Student: A phenylalanine sits amid the lysines and arginines of this helical site on small ribosomal subunit protein bS20, from Thermotoga neapolitana. The binder is a 94-residue minibinder.

Target sequence: MPNTKSAKKRVRVSEKRRLRNKAYKTFFKNRIKEVIKAIENGEPKEVVLELARKAQAAIDKAVSKGVIHKNQGARRKERLFKRVNEYLKSLEAAETTQE

Starting binder sequence: SLAEIDRVVEEIIDVVPEYEGVDDELLELVGYLLMANADLQMDATPITRRAYERVIRNIIAYLQEKEKEARGRDRRTVRRTIRLLRRLLRLVRQ

The two are predicted to dock like this:
């Protein structure tokens, strides 16, 4: 059983880095959720695009801080904008079917 | 300054994990702090400043309750985090 402060401190340092990274992950995940919420609420194109830009910036921040790899950042942005483009197409379809 | 605000936020992010009582609620609040900071850094207006102030005060209130339960090093870490948040509040209000 570890009974020294040194052993407990080493485990805690590794956990501190994980928790710091989790804070940045929470940040960009919340930005992505805002985009999804805006889509679910039927918000205008301009609102959704502005939120998507903020989510992109938050993902890029996490890459810059070494929280996620640039390839993971690129994949998350690709998925985000795929969802946004689906929504924008649905808005166009709704406009063409309005009376 | 916006640069000084950003540096204080990074110090808070580095200090919070030293608190052994950190939980998902505190991490979520820190996530909201990062969102408010990003909004202010992008466009410093009375609206973004007031939103930031509310987030800061919510975290301070949460930590003040945790301070009552915290002991030793954890209490010192909570107090240090509150001091950084109060400094951040002053900077955001300028």
């Amino acid at each position: 059983m570890p009974n020294t402060k040194s052993a407990k401190k080493r485990v805690r340092v590794s956990e501190k880095r994980r928790l710091r990274n989790k804070a940045y992950k929470t940040f960009f995940k919340n930005r992505i959720k805002e985009v999804i919420k805006a889509i679910e609420n039927g918000e205008p194109k301009e609102v959704v695009l502005e939120l998507a830009r903020k989510a992109q910036a938050a993902i890029d921040k996490a890459v810059s801080k070494g929280v996620i790899h640039k390839n993971q950042g690129a994949r998350r942005k690709e998925r985000l904008f795929k969802r946004v483009n689906e929504y924008l197409k649905s808005l166009e379809a709704a406009e063409t079917t309005q009376e | 300054s916006l640069a000084e605000i950003d540096r204080v936020v990074e110090e808070i992010i580095d200090v919070v994990p030293e608190y052994e009582g950190v939980d998902d609620e505190l991490l979520e609040l820190v996530g909201y702090l990062l969102m408010a900071n990003a909004d202010l850094q992008m466009d410093a207006t009375p609206i973004t400043r007031r939103a930031y102030e509310r987030v800061i005060r919510n975290i301070i209130a949460y930590l003040q309750e945790k301070e009552k339960e915290a002991r030793g090093r954890d209490r010192r870490t909570v107090r240090r985090t509150i001091r950084l948040l109060r400094r951040l509040l002053r900077l955001v209000r300028q």

How do they meet?

Tutor: That phenylalanine is the target's Phe27, which the binder's second helix covers, while its first helix lies against target Lys16, Leu19 and Arg20. Every structure and outcome here comes from computational prediction, not measurement.

Student: Does the L27I candidate gain or lose affinity compared with the start?

Tutor: It gains predicted affinity and becomes the best design so far. In the binder's second helix, Leu27 rests against target Lys22, whereas Ile27 also reaches Leu19 and Ala23. Binder Val30 and Leu34 pick up contact with that alanine too, suggesting that a side chain branched nearer the backbone lets the helices nest more closely.

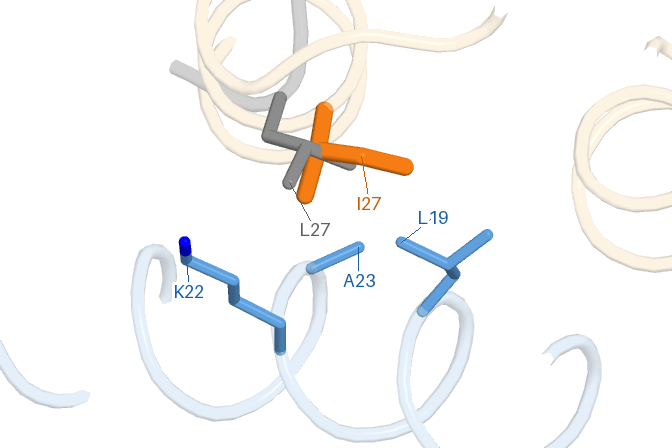
L27I, with the old side chain gray, the new one orange, and target Leu19, Lys22 and Ala23 blue. Only one of the repeated predictions is pictured each time, with dashes for its possible hydrogen bonds; the text follows the consensus of the predictions, so the two can differ.

Student: With Ile27 kept, how would you characterise E18Q, Y32K and M35K together?

Tutor: Predicted binding is severely impaired. Beforehand, binder Glu18 meets target Lys16, binder Tyr32 grazes target Asn30, and binder Met35 lies across target Phe27 and Asn30. Afterwards, no reliable placement emerges. Adding positive charge against a basic surface may be responsible, but the substitutions cannot be separated.

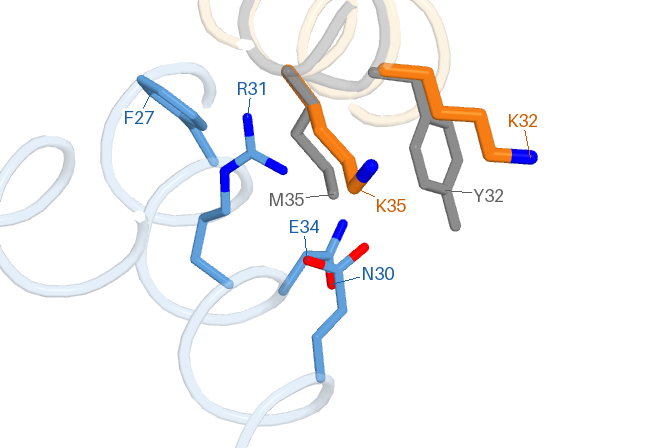
M35K and Y32K overlaid on the earlier pose, near target Phe27, Asn30 and Arg31.

Student: Is the candidate with E10L, A38K and D39L stronger or weaker?

Tutor: Much weaker in the prediction, with no dependable bound arrangement. It removes the acids that pair binder Glu10 with target Lys65 and binder Asp39 with target Arg31 and Lys54. It also puts a lysine where binder Ala38 touches target Phe27. Any of these could hurt.

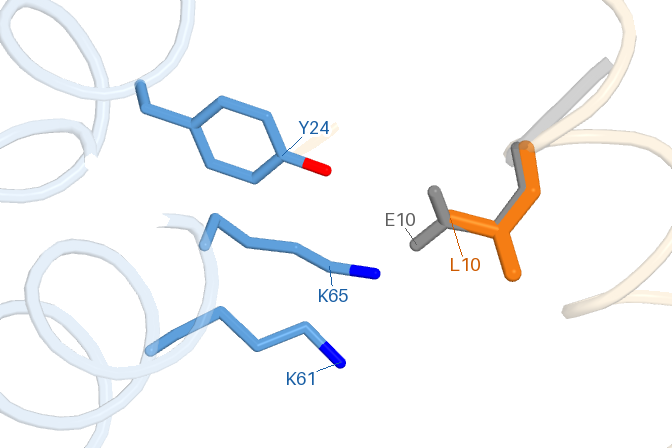
E10L overlaid on the earlier pose, near target Tyr24, Lys61 and Lys65.

Student: What impact does I13F have on binding strength?

Tutor: Modelled binding strength decreases. In the binder's first helix, Ile13 contacts target Arg20, and phenylalanine extends that to Leu19 and Ala23. However, binder Ile27 loses target Leu19, and binder Asp24 loses its salt bridge to target Lys22. In this setting, the ring seems to cost its neighbours more than it adds.

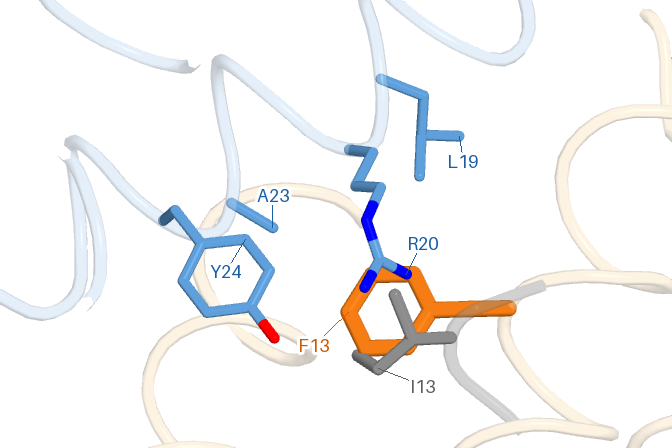
I13F beside target Leu19, Arg20, Ala23 and Tyr24.

Student: Is combining G31K, M35V and D39E expected to enhance or reduce affinity?

Tutor: It is expected to reduce it sharply, leaving the binder's position uncertain. Binder Gly31 skims target Ala23, Thr26 and Phe27, where lysine may not fit. Valine has less reach than binder Met35, and glutamate lengthens the salt-bridging side chain of binder Asp39. Their individual shares are unknown.

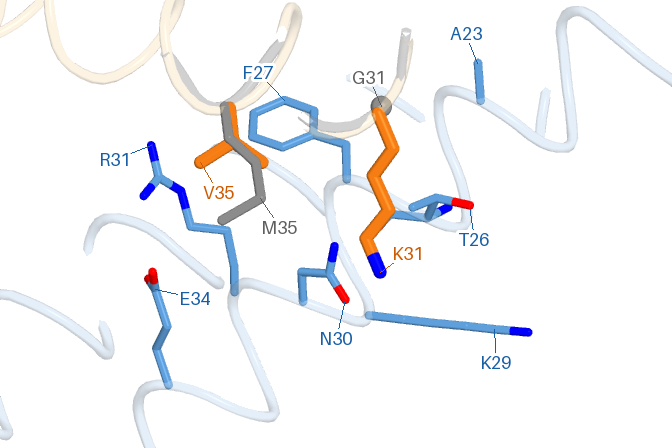
M35V and G31K overlaid on the earlier pose, near target Thr26, Phe27 and Asn30.

Student: How does predicted affinity change with E10K?

Tutor: Predicted affinity falls steeply. Glu10, in the binder's first helix, hydrogen-bonds to target Tyr24 and forms a salt bridge with target Lys65. Lysine yields no convincing complex, plausibly because reversing the charge turns attraction into repulsion.

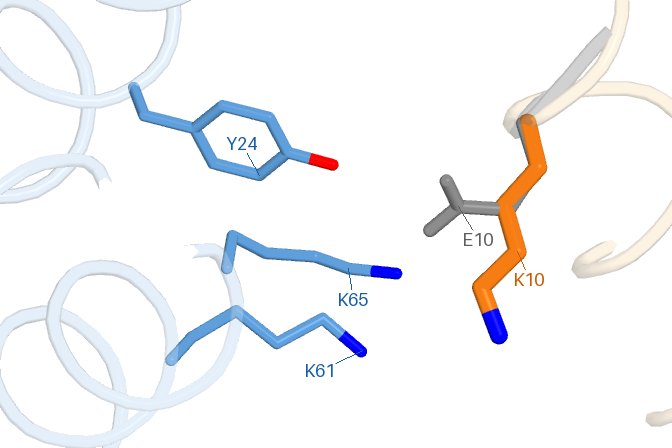
E10K overlaid on the earlier pose, near target Tyr24, Lys61 and Lys65.

Student: Does E18A gain or lose affinity?

Tutor: It loses a great deal of predicted affinity. Glu18, in the binder's first helix, leans on target Lys16, while alanine keeps no consistent contact with the target. Both reach and negative charge may matter here, although that modest contact hardly explains so large a drop.

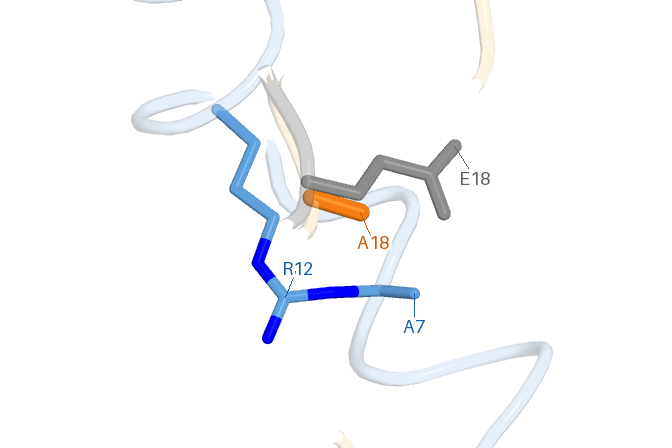
E18A, with the old binder overlaid on the new pose, near target Ala7 and Arg12.

Student: What is the binding outcome of G31W?

Tutor: Binding is predicted to be badly impaired. Binder Gly31 faces target Ala23, Thr26 and Phe27 with only glancing contact, and tryptophan leaves the docking unresolved. The likely reading is that having no side chain lets the helices approach closely, so sparse contact need not mean spare room.

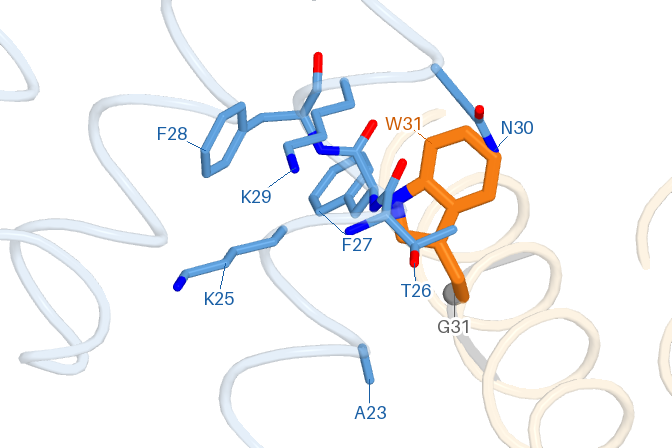
G31W overlaid on the earlier pose, near target Ala23, Thr26 and Phe27.

Student: Is D39R a stronger or weaker binder than the best design so far?

Tutor: Far weaker, as modelled. Asp39, in the binder's second helix, bridges target Arg31 and Lys54. Arginine would bring a long, positive side chain to those positive groups, which probably explains why no credible complex appears.

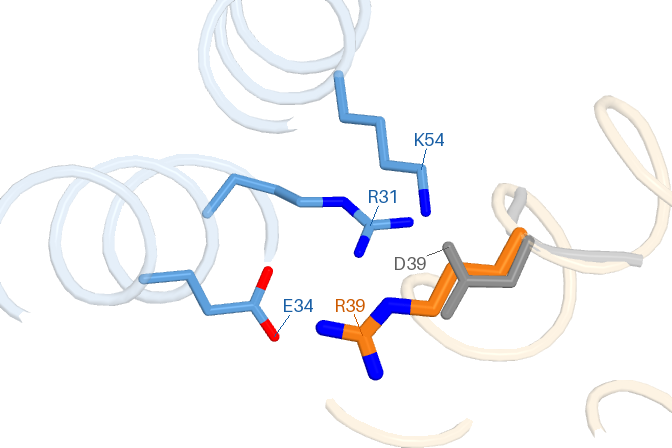
D39R overlaid on the earlier pose, near target Arg31, Glu34 and Lys54.

Student: What does D6M do to binding strength?

Tutor: Computed binding strength decreases greatly. Asp6, in the binder's first helix, has no persistent target contact, yet with methionine the binder cannot be placed reliably. The contacts do not explain this, though longer-range attraction to the basic target might contribute.

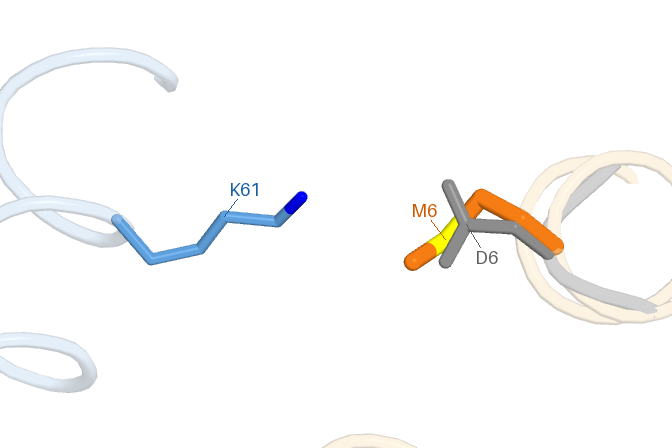
D6M overlaid on the earlier pose, near target Lys61.

Student: Should L34N enhance or reduce affinity?

Tutor: It is expected to reduce it heavily. Leu34, in the binder's second helix, nestles against target Ala23, Tyr24 and Phe27, a nonpolar patch within a charged site. Asparagine gives no trustworthy arrangement, presumably because its polar amide is costly to bury and covers the rings poorly.

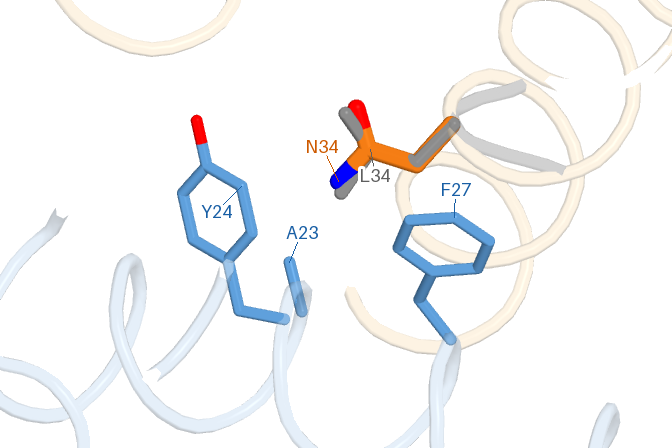
L34N overlaid on the earlier pose, near target Ala23, Tyr24 and Phe27.

Student: What happens to predicted affinity with M35Y?

Tutor: Predicted affinity falls a long way. Binder Met35 fits against target Phe27 and Asn30 and has a backbone hydrogen bond to target Arg31. With tyrosine, the binding geometry becomes uncertain. A rigid ring may be unable to follow a surface that flexible methionine can.

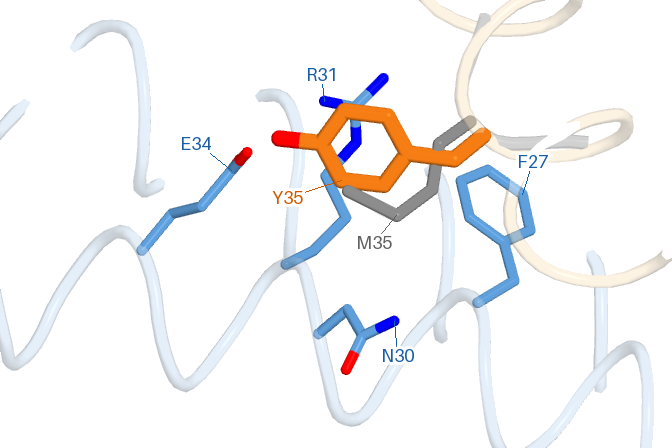
M35Y overlaid on the earlier pose, near target Phe27, Asn30 and Arg31.

Student: Does a candidate carrying E10Q, L34M and D39I gain or lose affinity?

Tutor: It suffers a large loss of predicted affinity and has no well-defined placement. Binder Glu10 and Asp39 give up the charges behind their salt bridges, while binder Leu34 changes shape against target Tyr24 and Phe27. Lost charge pairing is a reasonable suspect, but no substitution is isolated.

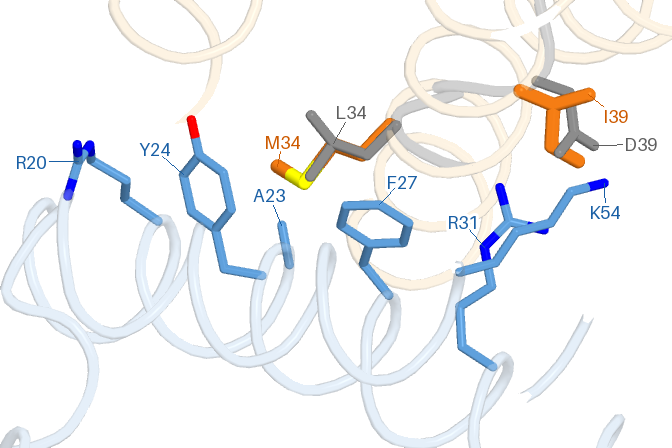
L34M and D39I overlaid on the earlier pose, near target Tyr24, Phe27, Arg31 and Lys54.

Student: How would you characterise binding with I13F, E28M and A38F?

Tutor: Greatly impaired, according to the prediction. Binder Ile13 ordinarily meets target Arg20, binder Glu28 brushes target Thr26, and binder Ala38 sits against target Phe27. The new contacts are too uncertain to read, so crowding by the rings and loss of an acid both remain possible causes.

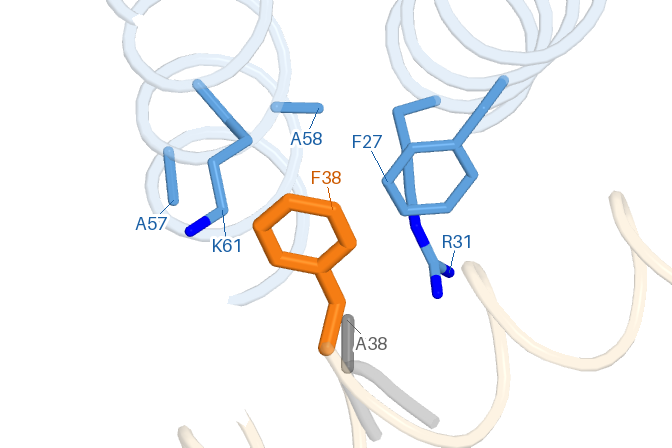
A38F beside target Phe27, Arg31, Ala57 and Ala58.

Student: Do E10F, D14A and P17A make a stronger or weaker binder?

Tutor: A far weaker one is predicted, without a settled pose. Along the first helix, they remove binder Glu10's links to target Tyr24 and Lys65, binder Asp14's light touch on target Arg20, and binder Pro17's ring against target Lys16 and Leu19. Charge and shape change together, so either could matter.

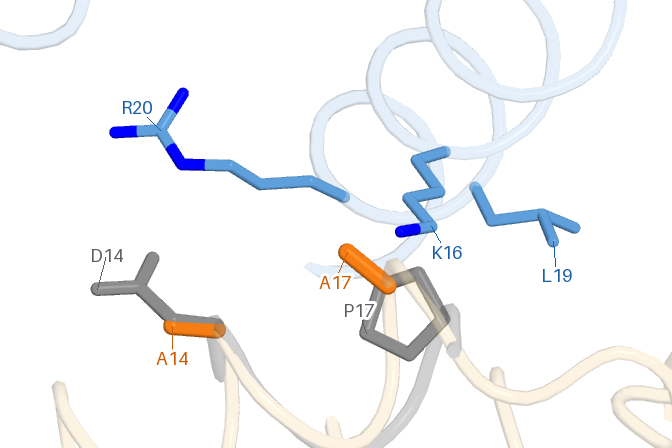
P17A and D14A overlaid on the earlier pose, near target Lys16, Leu19 and Arg20.

Student: How does I27E affect binding strength?

Tutor: Predicted binding strength decreases sharply. Binder Ile27 tucks against target Leu19, Lys22 and Ala23, and glutamate leaves the complex poorly defined. Despite the nearby lysine, this spot apparently calls for nonpolar packing. A basic target does not necessarily welcome an acid everywhere.

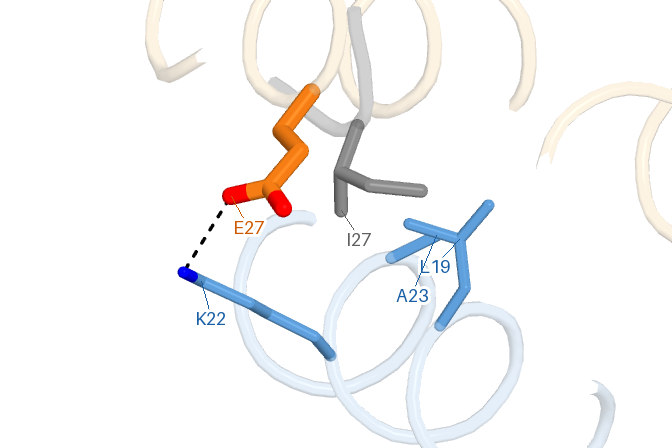
I27E beside target Leu19, Lys22 and Ala23.

Student: Are E28Y, A38W and R73E together expected to enhance or reduce affinity?

Tutor: They are expected to reduce it. Binder Trp38 keeps alanine's contact with target Phe27 and adds Ala57 and Lys61, but binder Asp39 and Met42 both lose target Lys54. Binder Tyr28 only grazes target Thr26 and Asn30. In the fourth helix, binder Arg73 lies near the like-charged target Arg12, while its replacement brushes target Lys8. The losses at Lys54 may outweigh the gains.

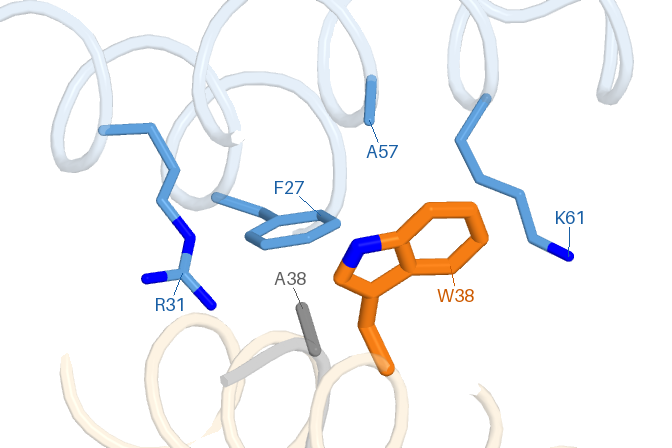
A38W beside target Phe27, Arg31, Ala57 and Lys61.

Student: How does predicted affinity respond to I13F, A38Q and D43A?

Tutor: Predicted affinity rises greatly, making this the best design so far. Where binder Ala38 touches only target Phe27, Gln38 also lies against target Lys54 and hydrogen-bonds to that residue's backbone and to target Arg31. Binder Phe13 keeps target Arg20 and adds Ala23. Binder position 43, in a loop, makes no lasting contact either way. Meanwhile, binder Val22 loses target Leu19, and binder Asp24 loses its bridge to target Lys22.

Glutamine's amide can both donate and accept hydrogen bonds, which makes it an appealing explanation, especially as I13F alone fares worse. Still, the gain belongs to the combination, and all three substitutions carry forward.

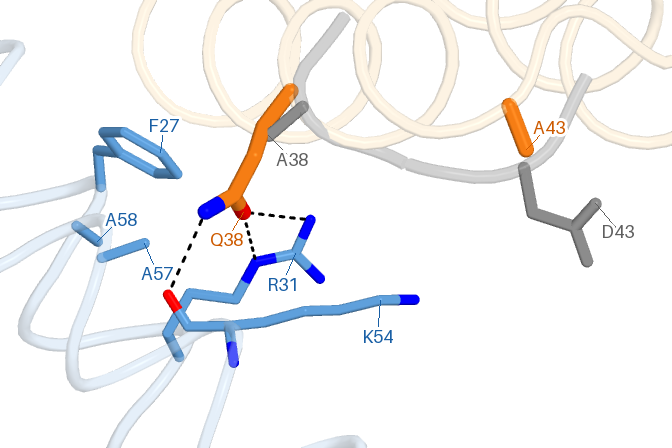
A38Q and D43A with target Phe27, Arg31 and Lys54.

Student: Does F13Y gain or lose affinity against that design?

Tutor: It loses predicted affinity. Binder Tyr13 keeps phenylalanine's contacts with target Arg20 and Ala23, reaches Tyr24, and hydrogen-bonds to the Arg20 backbone. Binder Glu10, Glu18 and Asp24 gain polar links to target Tyr24, Lys16 and Lys22 respectively, while binder Val16 loses target Leu19. These contacts do not readily explain the decline, though partly burying a hydroxyl may carry a cost.

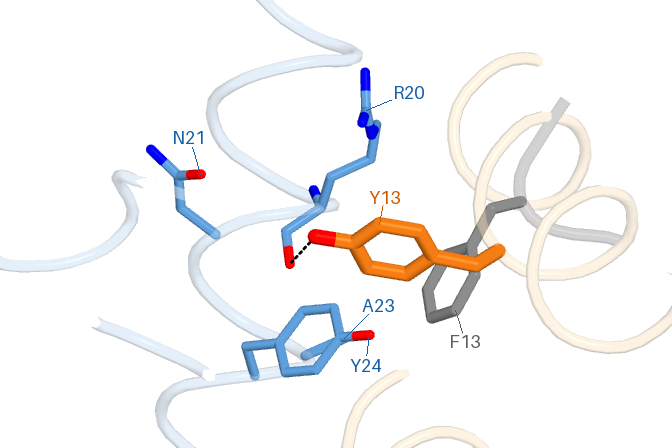
F13Y beside target Arg20, Asn21, Ala23 and Tyr24.

Student: Which candidate ranks highest overall?

Tutor: The one combining I13F, L27I, A38Q and D43A. It is predicted to bind far better than the start, and its interface is modelled with confidence.

Its sequence: SLAEIDRVVEEIFDVVPEYEGVDDELIELVGYLLMANQDLQMAATPITRRAYERVIRNIIAYLQEKEKEARGRDRRTVRRTIRLLRRLLRLVRQ

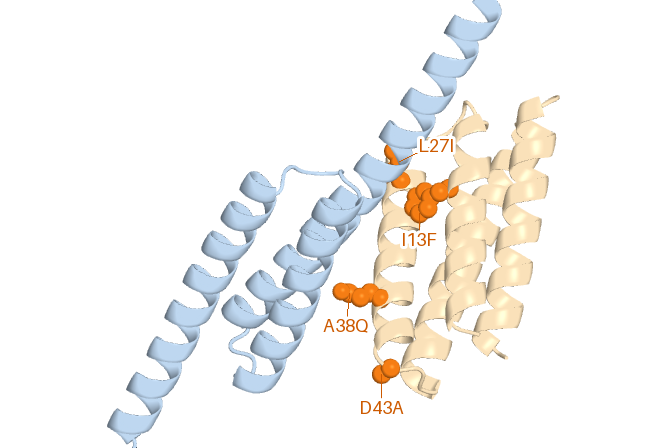
The whole final complex, with the target pale blue, the binder pale orange, and side chains differing from the start as orange spheres.

Student: What does this target want from a binder?

Tutor: The predictions favor a closely fitted nonpolar centre. On the binder, that means isoleucine at 27 against target Leu19 and Lys22, leucine at 34 and flexible methionine at 35 around target Phe27, and glycine at 31 where the helices approach. Binder Val16, Pro17 and Val30 extend the packing over target Leu19 and Ala23.

Around that centre, they favor polar partners for basic residues: binder Glu10 for target Lys65, and binder Asp39 and Gln38 for target Arg31 and Lys54. The support for binder Gln38, Phe13 and Ala43 applies only to the set. Binder Asp6 and Glu18 also appear worth keeping, for less clear reasons.

They disfavor positive charge at binder positions 10 and 39, a bulky residue at 31, asparagine at 34, an acid at 27, and tyrosine at 13 or 35. Extra contacts alone are a poor guide, since a larger side chain can touch more of this target and still lower predicted affinity.